# Fitting a helical minibinder to GspS-beta

How can a small protein cover an oily patch while satisfying the polar groups around it? That is the problem posed by this site on GspS-beta, the pilot lipoprotein of the Vibrio type II secretion system. Leucine, isoleucine and methionine side chains lie among hydroxyls, amides and charges, which are costly to bury without a partner. All structures and binding effects here are computed, not measured, and may be mistaken.

Target sequence: MNKLLIALGLTTVLFGCSSSHSDQDEQLTLLAANRANIIQSKLPVKSGPLSIMRASSNGKIIELMMIYNETAPGAKPIQVILNHSIKQYCLQADTKANLDAGINYRIKMRNSRGQLMIDQLLTKATCKKSS

Starting binder, 84 residues: NEEEEEEEKLFLEMELQQLQEEFQKLEEKKEELKKKIKQSGGKESRKFYQQYQKPAQIQQLIQFLITALILTIDGSSSSSSSSN

In silico complex, binder last:
């Protein structure tokens, strides 16, 4: 009855080992999901020409989907909004900390007709390029 | 007409003020939680750090809206001389 130490140990190693690992990518996936859920709890929101409609995660990426009405009075071209947003994400302490930790952002902006105009991935490297 | 244009601008400025007030409330909440993190240890500090995530993530949502609204109201892309 007490041969279990050797035989079960060998059997467990041979059959119990799956390729699944709890690693940094799984940790970042959980963090991205939790942070996206926090943002989603406040959505949808709208101010002026910008509506933010959804927040979700895909692995370590926090995805944001927005609608931008470029025909609204005073609205700037969509690329101007994107460029300022990238700058803010690179400079602001909390978003910079997420990027430094390996969490990324994906900003999707659609026009008022629902056409996808912007699909931008933000990484730590994105912030180094803009310098 | 001029009254409609003035009313629209006033509405956007009121929205901006409301967003800036919310941003500030979230900043104050973040500062309160930072103090609690600094003054506590172990499990208590970890609890406050987890609570910090909510105002931090929501504040970035508000910043997005503020940025878009400021650019809409400003009407021009003036170069910034401030470096903060």

The binder meets the target mainly through its second helix. Each round makes two replacements in the baseline, the best design so far, which begins as the starting binder.

## Phe64 to Tyr and Leu69 to Ile

The binder's Phe64 rests against target Met66, Ser85, Tyr89 and Ile107, while its Leu69 grazes Ser47 and Gly48. What happens when they become Tyr and Ile?

The pair is predicted to impair binding. Tyr64 hydrogen-bonds to target Tyr89 and reaches Leu50, Ile52 and Leu64 but loses Ile107, and Ile69 leans on Ser47. One bond may not repay burying a hydroxyl in oily surroundings, though either replacement could be responsible.

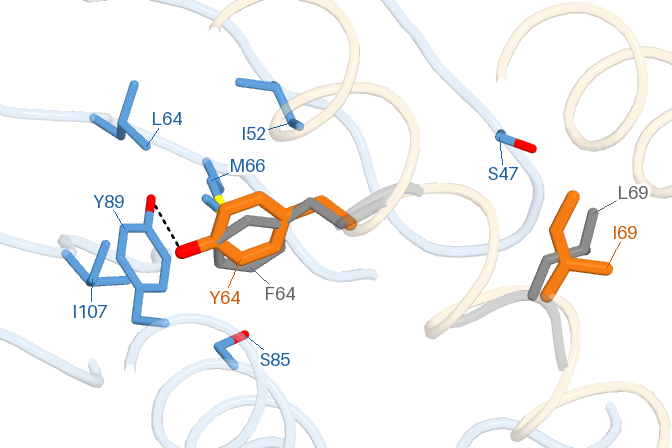
Phe64 to Tyr and Leu69 to Ile near target Ser47, Met66 and Tyr89, with old side chains gray, new ones orange and target residues blue. These views use one predicted model apiece and draw its polar contacts as dashes; the text counts only contacts that most of the models share.

## Tyr52 to Arg and Leu71 to Asn

Binder Tyr52 touches and hydrogen-bonds to target Asp94, and Leu71 lies on target Ile81 and His84. How do Arg and Asn fare in their places?

They score below the baseline. Arg52 forms a salt bridge with Asp94, while Asn71 hydrogen-bonds to His84 and touches target Lys76 and Ile81. These polar links probably compete with water and may be worth less than the nonpolar surface surrendered.

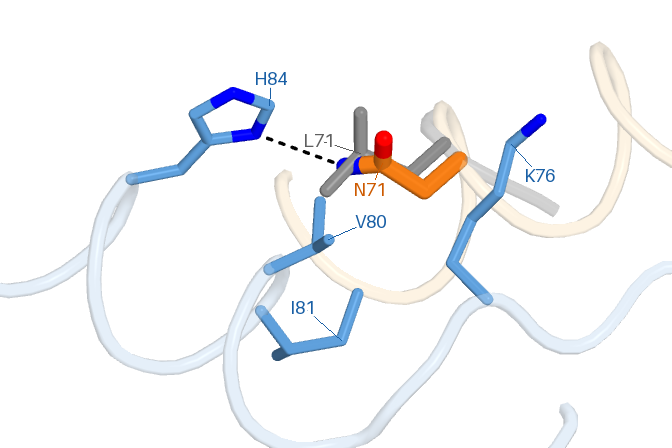
Leu71 to Asn beside target Lys76, Val80, Ile81 and His84.

## Lys54 to His and Thr67 to Ile

What follows from changing binder Lys54, which touches target Ile38, to His, and Thr67, which touches target His84, to Ile?

The variant scores level with the baseline and is not kept. His54 still meets Ile38, and Ile67 adds target Gln88 to its contact with His84. Both positions seem to have some latitude.

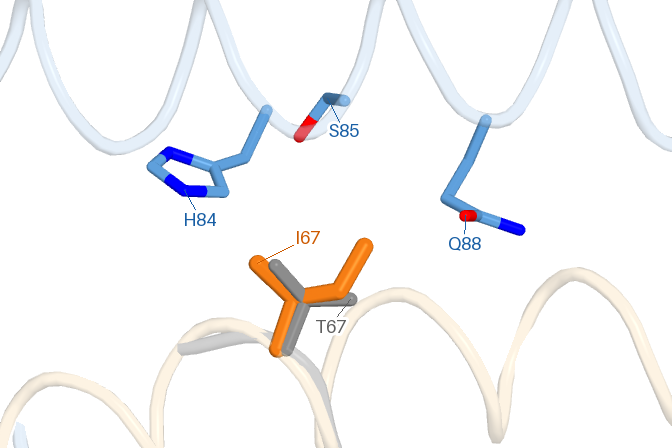
Thr67 to Ile beside target His84, Ser85 and Gln88.

## Leu12 to Asn and Lys30 to Glu

In the binder's first helix, Leu12 brushes target Gly48 and Lys30 makes a salt bridge with target Asp94. What do Asn12 and Glu30 do to the complex?

The design scores far below the baseline, and no reliable bound arrangement emerges. Charge reversal is the natural suspect, since Glu30 would face another carboxylate, but this round cannot separate the replacements.

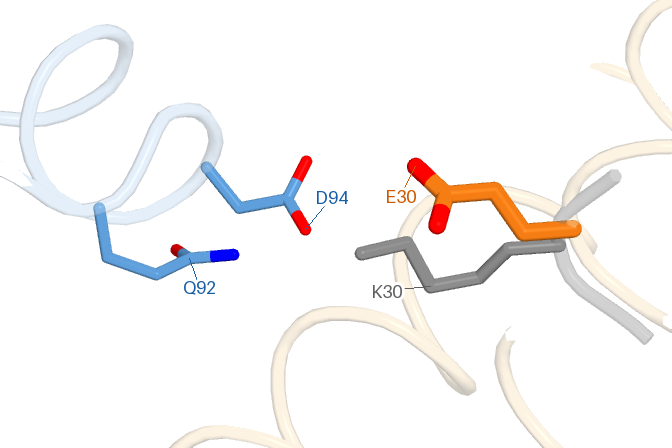
Lys30 to Glu near target Gln92 and Asp94, with the variant laid onto the baseline's pose.

## Leu12 to Asn and Ala56 to Leu

Binder Leu12, at the fringe of target Gly48, again becomes Asn, while Ala56, which sits against target Asp94, becomes Leu. How does this pairing compare?

It is predicted to impair binding. Asn12 has no lasting target contact, and Leu56 stays on Asp94, which gains a salt bridge from binder Lys34. A larger oily group may suit that carboxylate poorly. Because the complex still forms with Asn12, Glu30 looks the likelier cause of the previous collapse.

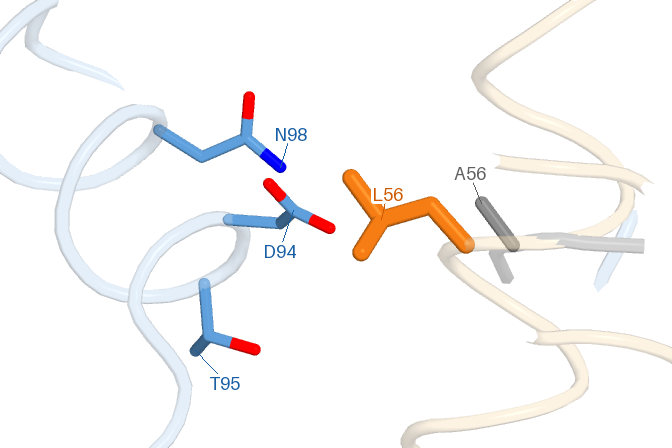
Ala56 to Leu beside target Asp94, Thr95 and Asn98.

## Thr72 to Lys and Gly75 to Asn

Binder Thr72 nestles against target Pro49 and Gly74, and binder Gly75 skims target Lys76. What comes of placing Lys at 72 and Asn at 75?

The result scores below the baseline. Lys72 keeps Pro49 and hydrogen-bonds to the backbone of target Pro73, but gives up Gly74, which Asn75 only grazes. Compact residues may fit these loops more comfortably.

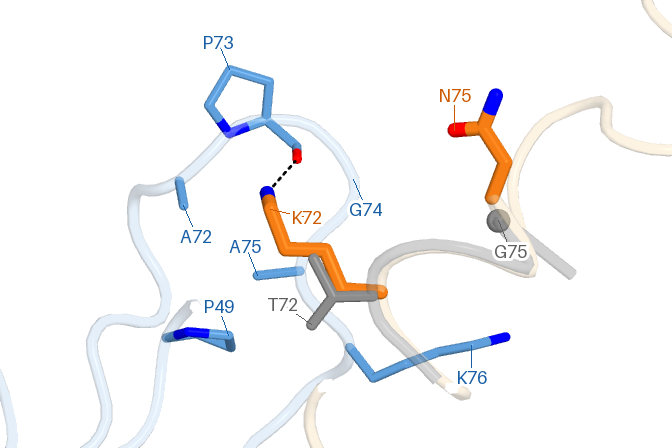
Thr72 to Lys and Gly75 to Asn near target Pro49, Pro73, Gly74 and Lys76.

## Tyr49 to Thr and Leu61 to Lys

Binder Tyr49 has a glancing contact with target Arg35, and Leu61 sits among target Ile39, Leu43, Val45 and Ile52. How does the interface respond to Thr49 and Lys61?

The predicted impairment of binding is large, leaving no dependable pose. Lys61 is the probable cause, as it would put a charge among hydrocarbons, although Thr49 is not tested separately.

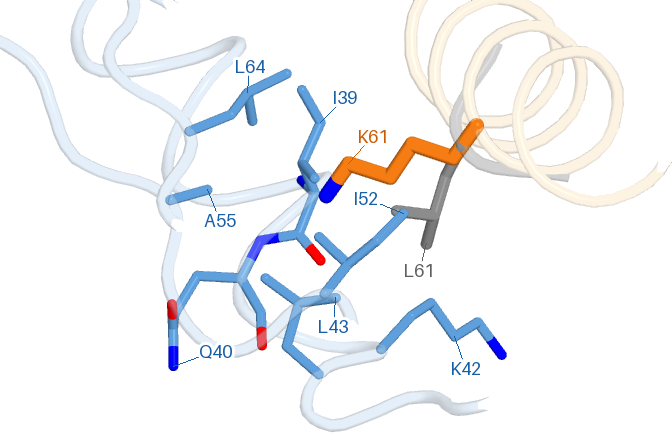
Leu61 to Lys near target Ile39, Leu43 and Ile52, with the variant laid onto the baseline's pose.

## Gln60 to His and Asp74 to Glu

Binder Gln60 lies against target Gln92 and Thr95, while Asp74 makes no persistent contact. What is the effect of His60 with Glu74?

This pair is predicted to improve binding and becomes the baseline. His60 touches target Tyr89 and Thr95 and hydrogen-bonds to Tyr89, whereas Glu74 stays clear. Elsewhere, binder Glu15 bonds to the Gly48 backbone, Gln57 bonds to Asn98 and Phe64 reaches Leu50, though Leu61 loses Leu43 and Val45. Histidine plausibly helps by offering a flat ring and a polar partner together.

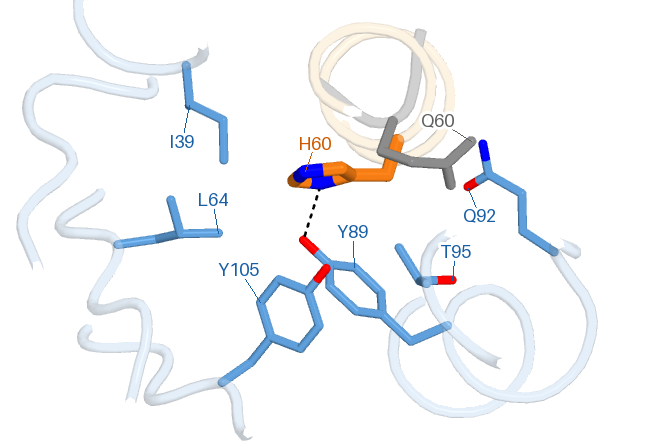
Gln60 to His beside target Tyr89, Gln92 and Thr95.

## Ile58 to Ser and Leu69 to Val

Binder Ile58 now contacts target Ile38 and Lys42, and Leu69 still skims Ser47 and Gly48. What happens when they shrink to Ser and Val?

The design scores above the baseline and takes its place. Ser58 keeps only Lys42, Val69 settles on Ser47, and binder Leu61 regains target Leu43, while binder Lys54 and Ala68 loosen from Ile38 and Ile81. Less bulk may let the helix seat better, but the contacts do not clearly explain the gain.

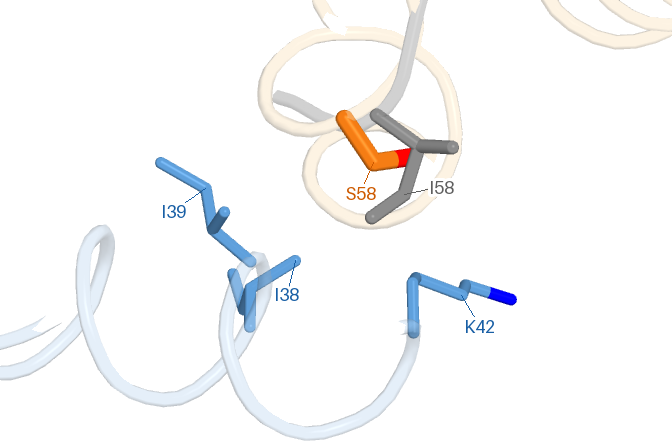
Ile58 to Ser beside target Ile38, Ile39 and Lys42.

## Leu65 to Arg and Ala68 to Trp

Binder Leu65 spans target Val45, Lys46, Ser47, Leu50 and Ile52, and Ala68 rests on Leu50. How do Arg65 and Trp68 compare?

They are predicted to impair binding, and the binder shifts position. Arg65 retains only Ser47, adding a backbone hydrogen bond, while Trp68 lies over target Ser47, Gly48 and Pro49. Binder Glu15 loses its bonds to Ser47 and Gly48. Charge and bulk together probably push the helix off the oily surface.

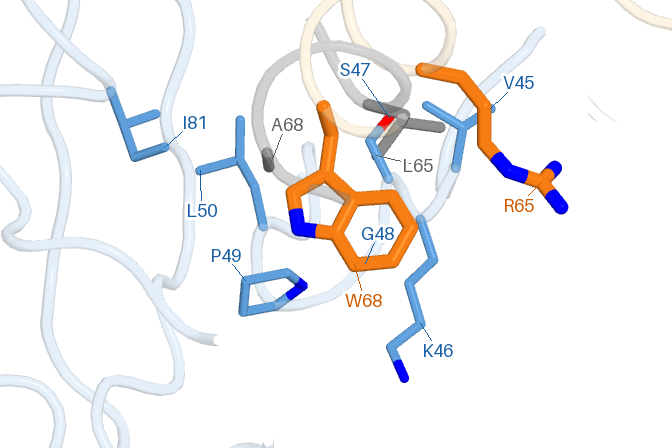
Leu65 to Arg and Ala68 to Trp near target Val45, Ser47, Pro49 and Leu50.

## Ala68 to Leu and Gly75 to Ile

What if binder Ala68, on target Leu50, becomes Leu, while Gly75, just within reach of target Gly74 and Lys76, becomes Ile?

The variant scores far below the baseline, with no trustworthy placement on the target. Crowding is a reasonable inference, since every enlargement at 68 or 75 has come in a lower-scoring design. Yet the bigger Trp68 still allowed a complex, so size at 68 alone cannot explain this.

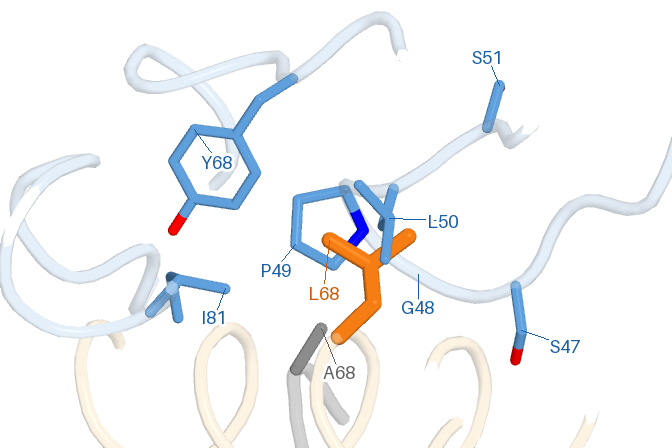
Ala68 to Leu near target Pro49, Leu50 and Ile81, with the variant laid onto the baseline's pose.

## Phe64 to Leu and Ser83 to Met

Binder Phe64 now touches target Leu50, Met66, Ser85, Tyr89 and Ile107, and Ser83, in the tail, has no regular partner. Where do Leu64 and Met83 leave the design?

Predicted binding is about unchanged, so the baseline stays. Leu64 meets target Ile52, Met66 and Tyr89, and Met83 remains free. Binder Tyr49 and Gln53 gain hydrogen bonds to Arg35 as Gln57 loses its bond to Asn98. The pocket apparently does not need an aromatic ring.

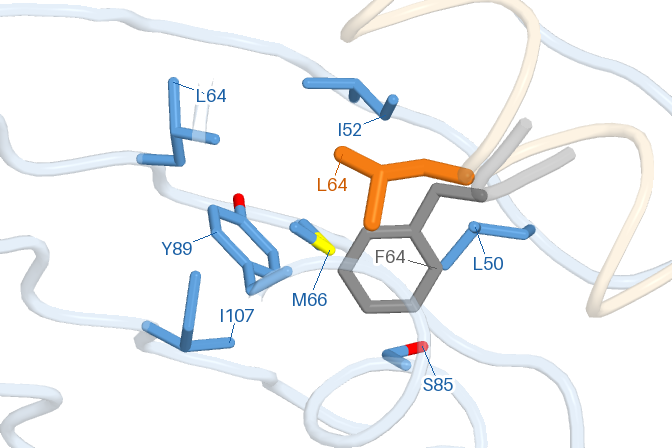
Phe64 to Leu among target Leu50, Ile52, Met66, Tyr89 and Ile107.

## Phe64 to Leu and Thr67 to Ile

What happens when binder Phe64, in that same pocket, becomes Leu while Thr67, on target His84, becomes Ile?

Again the variant scores on a par with the baseline and is set aside. Leu64 contacts only target Ile52, and Ile67 touches His84 and Gln88. Losing so much contact at 64 costs surprisingly little, perhaps because new contacts, such as binder Tyr49's bond to target Arg35, compensate.

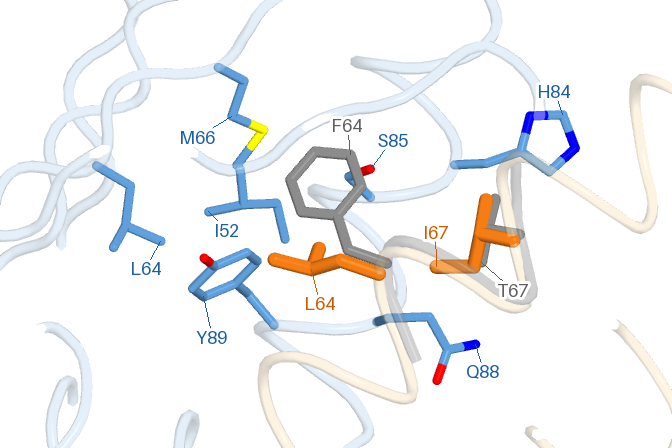
Phe64 to Leu and Thr67 to Ile near target Ile52, Met66, His84 and Gln88.

## His60 to Gln and Thr67 to Val

Binder His60 bonds to target Tyr89 and touches Thr95, while Thr67 rests on His84. What results from Gln at 60 and Val at 67?

The combination is predicted to impair binding. Gln60 keeps Thr95 but loses Tyr89, and Val67 stays on His84. Since the similar Ile67 was tolerated twice, the loss points toward position 60, supporting histidine's part in the earlier gain.

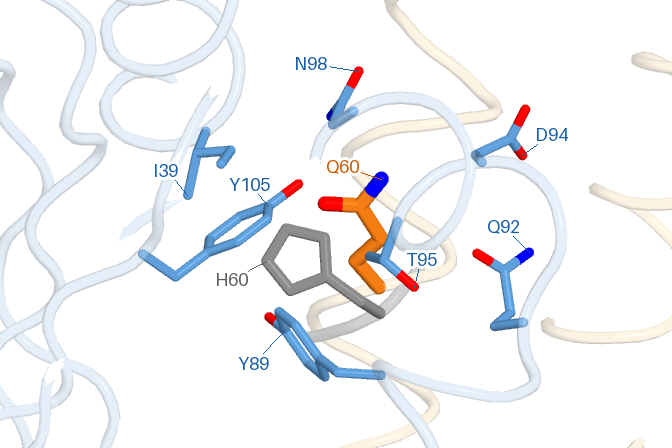
His60 to Gln beside target Tyr89, Gln92 and Thr95.

## Lys54 to Asn and Leu65 to Phe

Binder Lys54 now only grazes target Ile38, and Leu65 covers the surface around target Val45, Leu50 and Ile52. How do Asn54 and Phe65 perform?

They score about even with the baseline, which is retained. Asn54 hydrogen-bonds to target Lys42, and Phe65 preserves all of leucine's partners. This surface seems to accept either hydrophobic shape.

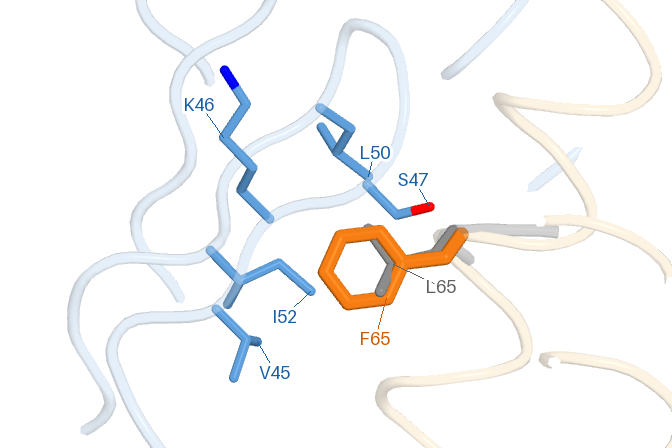
Leu65 to Phe against target Val45, Lys46, Ser47, Leu50 and Ile52.

## Phe64 to Ile and Ser76 to Glu

Binder Phe64 occupies the pocket by target Met66 and Tyr89, and Ser76 brushes target Pro73 and Gly74. What do Ile64 and Glu76 change?

Predicted binding hardly moves, and neither replacement is carried forward. Ile64 touches target Ile52 and Met66, and Glu76 rests on Pro73 and Gly74. As with Leu, a smaller hydrocarbon appears adequate at 64.

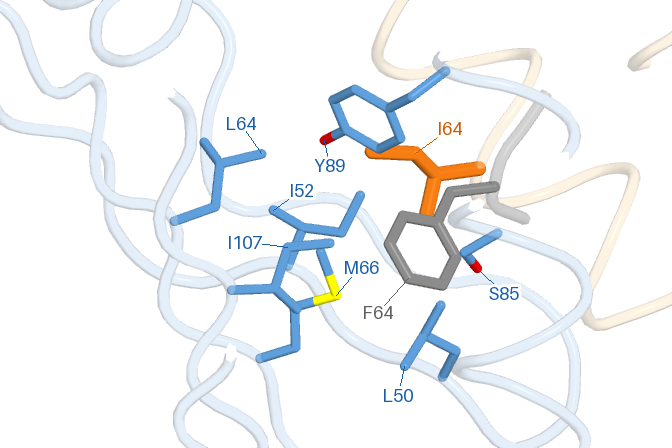
Phe64 to Ile among target Leu50, Ile52, Met66, Tyr89 and Ile107.

## What the target wants

The best design carries Ile58 to Ser, Gln60 to His, Leu69 to Val and Asp74 to Glu. It scores above the starting binder, and its interface is modelled with confidence.

Final sequence: NEEEEEEEKLFLEMELQQLQEEFQKLEEKKEELKKKIKQSGGKESRKFYQQYQKPAQSQHLIQFLITAVILTIEGSSSSSSSSN

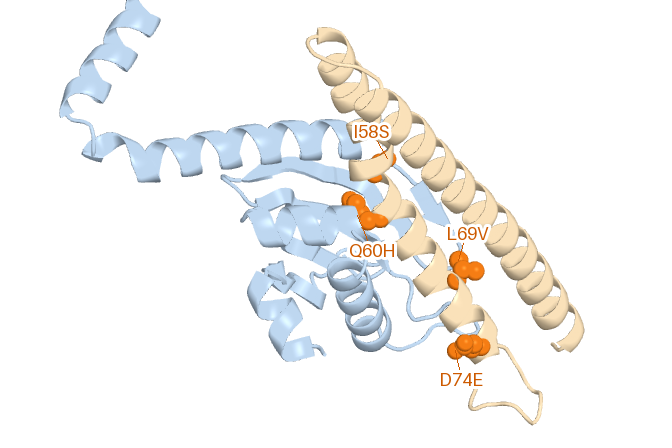
The whole final complex, with the target pale blue, the binder pale orange and side chains that differ from the start as orange spheres.

The predictions favor a hydrophobic stripe at binder positions 61, 64, 65 and 71, covering target Ile39, Leu50, Ile52, Met66 and Ile81. Leu suits 61 and 71, Phe, Leu or Ile serves at 64, and Leu or Phe at 65. Around that stripe, they favor His60 against target Tyr89, and Lys30 and Tyr52 facing target Asp94. Compact residues are preferred at binder positions 56, 58, 68, 69, 72 and 75, while 54 and 67 are more forgiving.

The predictions disfavor charged or polar groups within the stripe, an acid facing target Asp94, and added bulk near target Leu50 and the neighboring loops, even when a replacement brings a new hydrogen bond. Since all replacements came in pairs, each single-position preference remains an inference.